# Minibinder side chains at the interface with YtxJ

The target was the bacterial bacillithiol system redox-active protein YtxJ.

Target sequence: MVHSCKTLADFEQLQQNSYHKPVFLFKHSSICPVSSRAWQEFKQFLSANPTYEYWRVLAVEDRALSRQIAEICGVTHQSPQVILFHQGQAIWHQSHLYITSEALLQAVQSLIPSTR

Starting binder sequence: NPVYDQMKRMGRIYVKNVDGPPSEKDLLDLFLEEAPQYEAYYVANGLITREELDEIIEELVEFFANQ

In silico complex, binder last:
Amino acid sequence: MVHSCKTLADFEQLQQNSYHKPVFLFKHSSICPVSSRAWQEFKQFLSANPTYEYWRVLAVEDRALSRQIAEICGVTHQSPQVILFHQGQAIWHQSHLYITSEALLQAVQSLIPSTR
Amino acid sequence: NPVYDQMKRMGRIYVKNVDGPPSEKDLLDLFLEEAPQYEAYYVANGLITREELDEIIEELVEFFANQ
């Protein structure tokens, strides 16, 4: 399931949830083919990894919120863009053609500290 | 031109979702912030030139600013 981020309160909720599990936020512009392809990659990753939390914000329809998120989390706005939250912080992001299921997997695996 | 049509639709959605008429700067900021995905796909694959993308942006800023 992908949650809709439509308000600042929604964004604050996803930040809070990231204290319990990794949370992915997808900044989406449905008009462009790049965003549609990245969205397909994101949904495929979700299907294979259903235990993480997934959110979507609309980059154009909700541009003010999308830019506010960029300021709050310190990640320059792009679309399509995926941001990974952990413990309330944006710890990884990727954009455009670089949003792939493999990149998402590597990002979440980075939350497992290397012991050596 | 599919890039022109896509970006014009983006501009219409943007204008519908803001309070009051956007400035030229607001419109330019929107289109420039969203341009990289068009650069990464359409320009990189030779479907349009970078000059054509810049011309589309300039035309659309003027179009919406004169609404």

Nothing was tested at the bench; all structures and effects on binding are a model's predictions.

## The second helix and the target's polar patch

Trial 1 made the replacements L30I and E34D in the starting binder, which served as the template, the best design so far. The predicted binding outlook was strongly negative. L30 had rested against target R63, and E34 had hydrogen-bonded to target H77 and S79. The variant could not be placed reliably, perhaps because the shorter aspartate fell short of those partners.

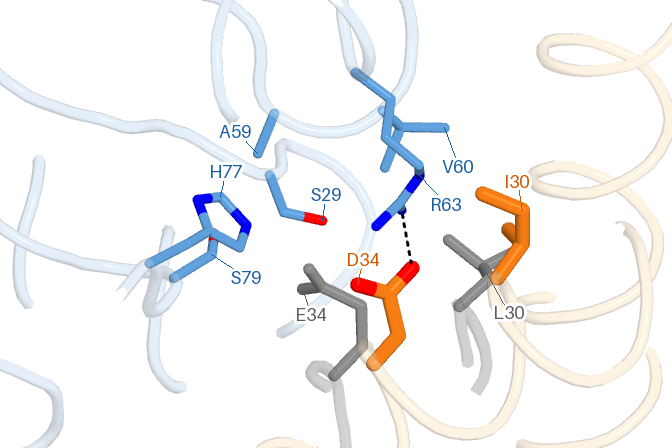
L30I and E34D near target R63, H77 and S79, with old side chains gray, new ones orange and target residues blue. The close-ups each come from a single predicted structure, whose polar contacts are dashed; the discussion ignores those that don't recur across predictions.

Under Y14H and E33A, in trial 2, the modelled interface became much weaker. Y14, on the first helix, had leaned on target R63, while E33 formed salt bridges with target R63 and R67. No dependable pose emerged. Alanine cannot pair with arginine, although the smaller ring at position 14 may also have mattered.

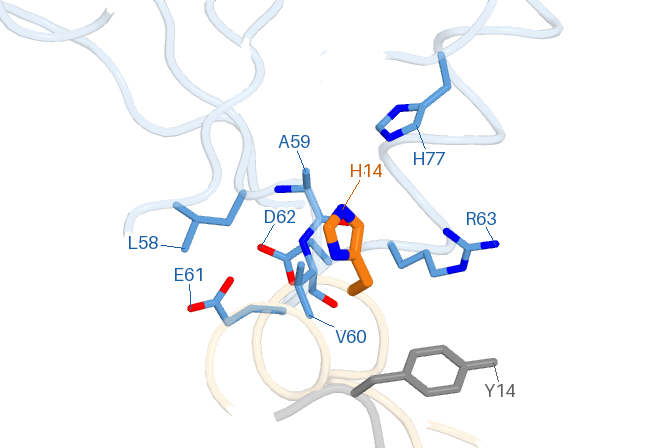
Y14H near target E61 and R63, overlaid on the template's pose.

Predicted binding after L30I and Q37R, in trial 3, deteriorated sharply. Q37 had nestled against target C32, V34 and P80 and hydrogen-bonded to the backbone of target S79. A long, charged arginine may have suited that snug site poorly, but the variant's position was too uncertain to tell.

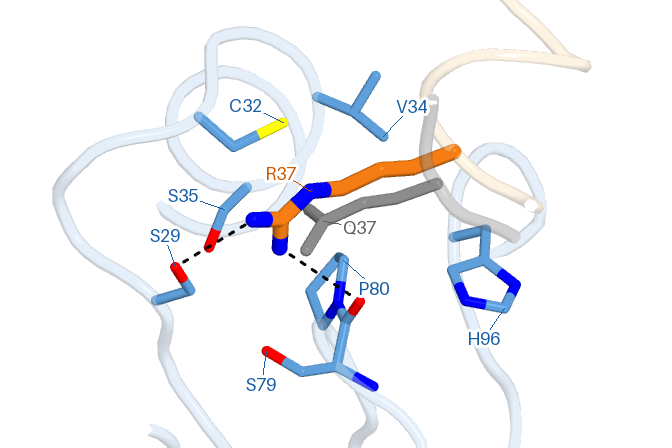
Q37R among target C32, V34, S79 and P80.

For trial 4, L30V with Q37K, the computed outlook was decidedly negative. Valine offered less surface to target R63, and lysine put a charge where the neutral amide had met the target backbone. Either could explain the lack of a trustworthy complex.

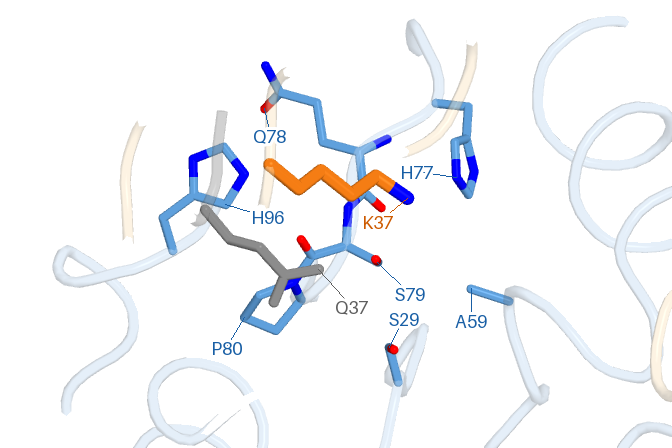
Q37K near target H77, S79 and P80, overlaid on the template's pose.

Under L30D and Q37T, in trial 5, the interface was predicted to be far weaker. An acid near target R63 might seem attractive, but it sacrificed leucine's nonpolar surface, and threonine lacked glutamine's reach toward target S79. The binder found no convincing placement.

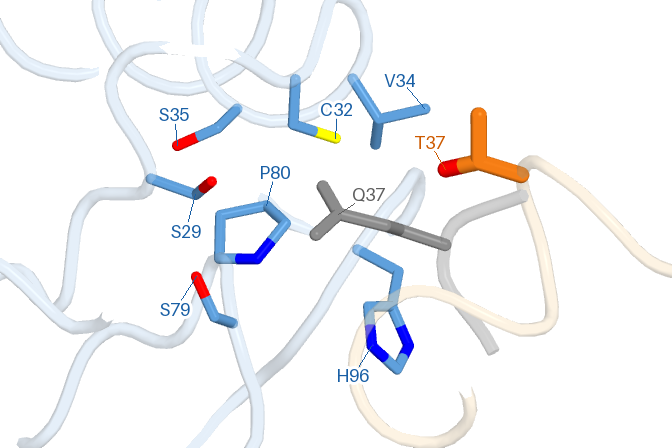
Q37T among target C32, V34, S79 and P80.

Modelled binding after M10R and E34N, in trial 6, fell steeply. M10, on the first helix, had covered target V60, a nonpolar partner ill suited to arginine. Asparagine kept hydrogen-bonding groups at position 34 but lost length and charge. Without a reliable pose, the cause stayed uncertain.

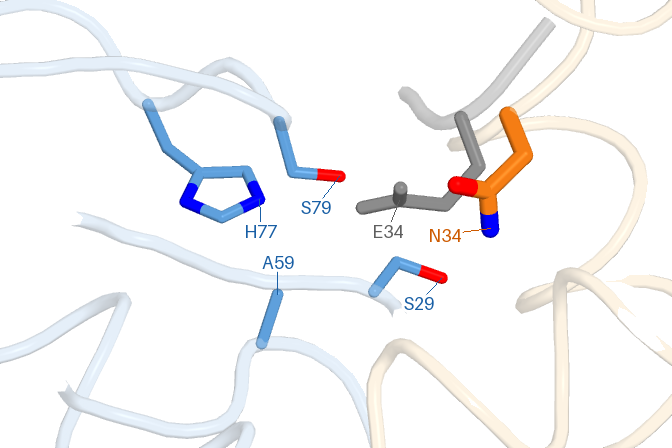
E34N near target S29, H77 and S79, overlaid on the template's pose.

Trial 7 combined L30Y and E34K, and its predicted outlook was very poor. Tyrosine added bulk beside target R63, while lysine could not accept hydrogen bonds from target H77 and S79 as glutamate could. The model settled on no credible arrangement.

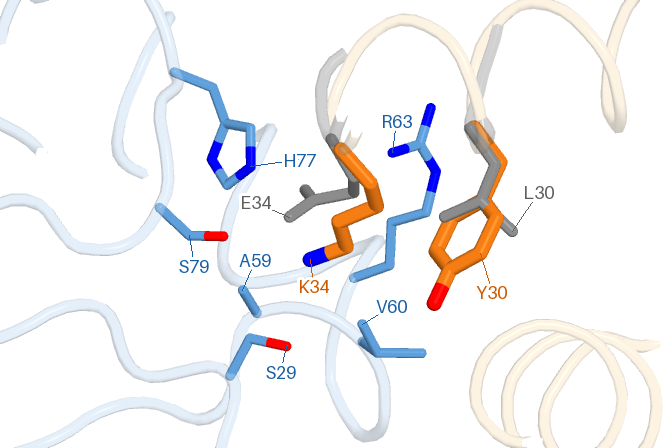
L30Y and E34K near target R63, H77 and S79, overlaid on the template's pose.

Under Q6R and E34D, in trial 8, the computed interface weakened greatly. Q6, on the first helix, had only grazed target I31, C32 and P33. E34D again accompanied an unresolved complex, strengthening the suspicion that glutamate's length mattered, though this replacement was never tried alone.

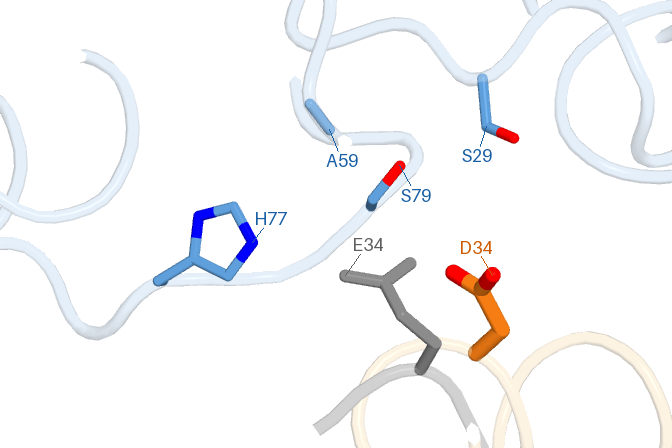
E34D near target S29, H77 and S79.

Expected binding after D29K and E33N, in trial 9, deteriorated severely. D29 had brushed target R63, and E33 had paired with target R63 and R67. Removing both acids and adding a lysine probably turned attraction into repulsion, although no firm pose was available to show it.

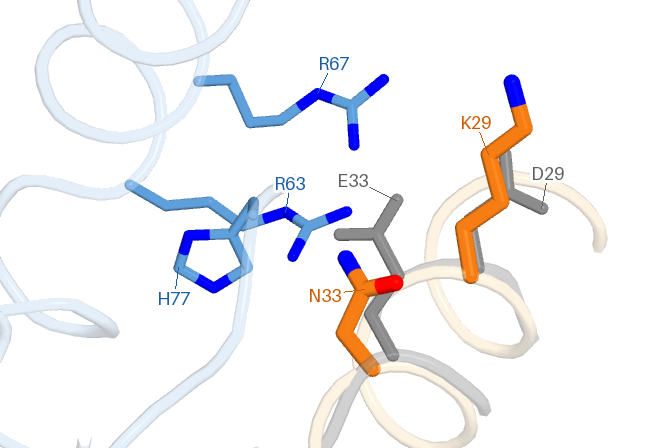
D29K and E33N near target R63 and R67, overlaid on the template's pose.

For L30W and A40W, in trial 10, the modelled outlook was strongly negative. L30 had lain against target R63 and the small A40 against target L97. Tryptophan may have crowded either site, and the binder's placement became unreliable. The starting design remained the template.

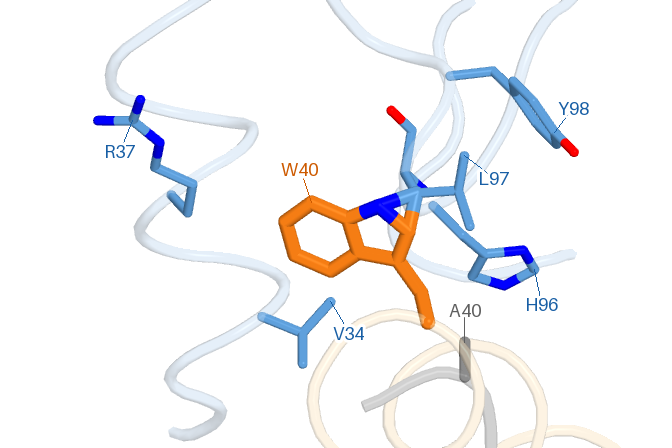
A40W near target V34, H96 and L97.

## Packing around target I31, C32 and P80

Under N17S and Y38F, in trial 11, the predicted interface became stronger. S17, on the first helix, still touched target E61, and F38, on the second, still covered target C32. Binder Y41 gained contact with target P33, while binder I13 and Q37 lost contact with target I31 and V34, respectively. The tyrosine hydroxyl appeared dispensable, but these contacts did not clearly explain the gain or assign it to either replacement. Both entered the template.

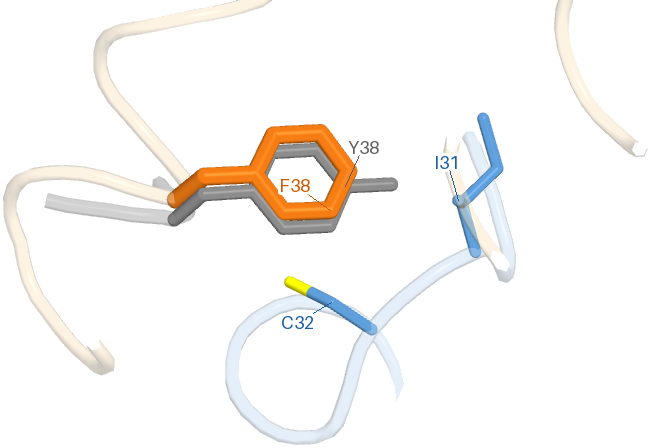
Y38F beside target I31 and C32.

Computed binding after R9I and D29E, in trial 12, deteriorated. On the first helix, I9 sat more fully against target I31 than R9 had, while E29, like D29, only skimmed target R63. Binder Y41 lost its contact with target P33, which may have outweighed the added nonpolar packing. Neither replacement was kept.

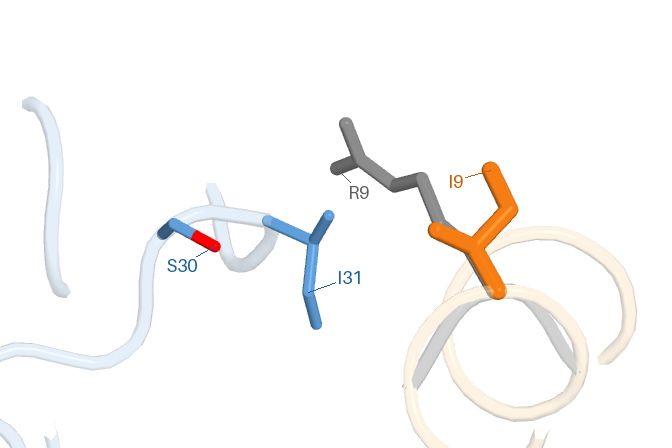
R9I beside target S30 and I31.

Trial 13 introduced Q37M and A40S, with a neutral predicted outlook. Methionine gave up glutamine's hydrogen bond to target S79, but kept contact with target C32 and P80 and reached V34. S40 settled against target H96, which alanine had scarcely met. An uncharged chain of similar length thus seemed able to trade hydrogen bonding for packing at position 37. The template was unchanged.

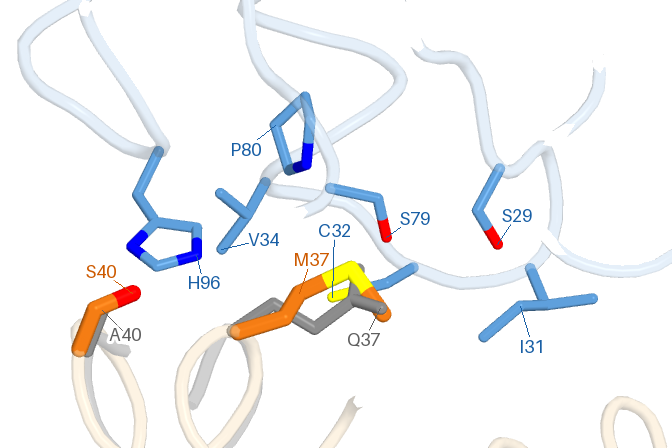
Q37M and A40S near target C32, V34, P80 and H96.

## The target's arginine pair and the interface rim

Under M10I and E33D, in trial 14, the modelled interface grew stronger. I10 covered target I31 and V60, as methionine had. D33 preserved the salt bridges to target R63 and R67 and added contact with target H77. Binder E34 exchanged its hydrogen bond to target H77 for one to S29, and binder Q37 lost its bond to target S79. Binder I13 and Q37 also regained target I31 and V34, respectively. The shorter side chains may have let the helices seat more closely, though neither could be credited alone. Both joined the template.

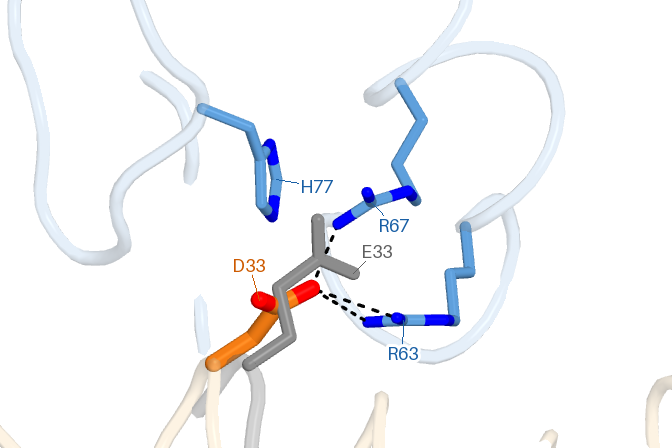
E33D beside target R63, R67 and H77.

Predicted binding after K8E and A40S, in trial 15, remained comparable. Position 8 had no lasting contact with the target before or after its charge reversal. S40 only brushed target V34 and L97, whereas alanine had rested on L97, and binder Y42 lost contact with target P33. These losses appeared tolerable, but the replacements were not adopted.

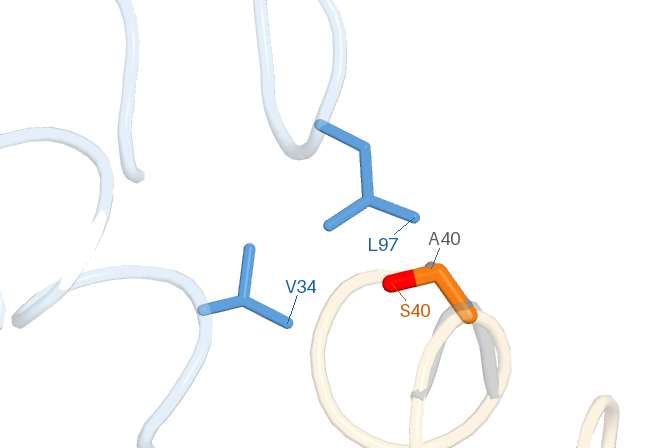
A40S near target V34 and L97.

For R9Y and S17Q, in trial 16, the computed outlook was sharply negative. Y9 still met target I31 and Q17 still met target E61, but binder Q37 lost a hydrogen bond the template made to the backbone of target S35. The new side chains may have shifted the binder, although the contacts hardly explained so large a drop. The template stood.

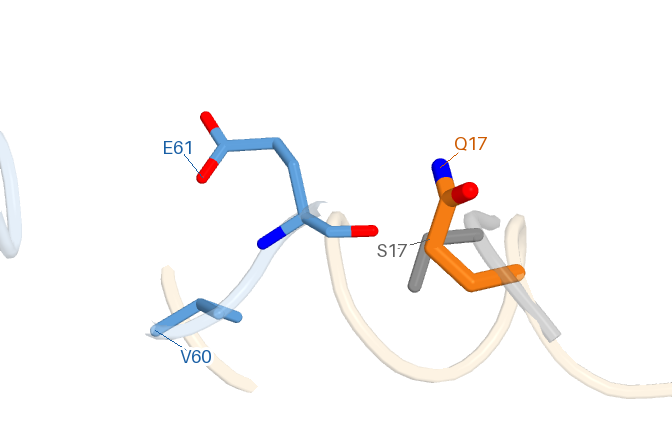
S17Q beside target V60 and E61.

## What the target wants from a binder

The best design carried M10I, N17S, E33D and Y38F. It was predicted to bind far better than the starting binder, with a confidently modelled interface.

Best binder sequence: NPVYDQMKRIGRIYVKSVDGPPSEKDLLDLFLDEAPQFEAYYVANGLITREELDEIIEELVEFFANQ

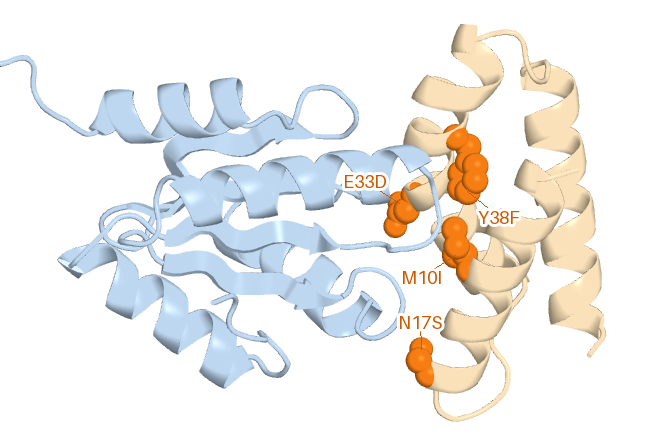
The final complex, with the target pale blue, the binder pale orange and side chains that differ from the start as orange spheres.

Because every trial changed a pair of residues, preferences at single positions remain inferences. On the binder's second helix, the predictions favored an acid at 33 facing target R63 and R67, with aspartate in the best design. They favored glutamate at 34, reaching target S29 and S79, and leucine at 30 against target R63. Position 37 suited a fairly long, uncharged side chain, glutamine or methionine, against target C32, V34 and P80. Aromatic F38, Y41 and Y42 covered target C32, P33 and V34, while position 40, near target L97, accepted alanine or serine.

On the first helix, the predictions favored nonpolar I10 and I13 over target I31 and V60, with R9 beside target I31, Y14 against target R63 and a small serine at 17 by target E61. They weighed against removing the acid at 33, replacing L30 or E34, putting positive charge at 10, 29 or 37, shortening 37 to threonine, and adding bulk at 17 or 40.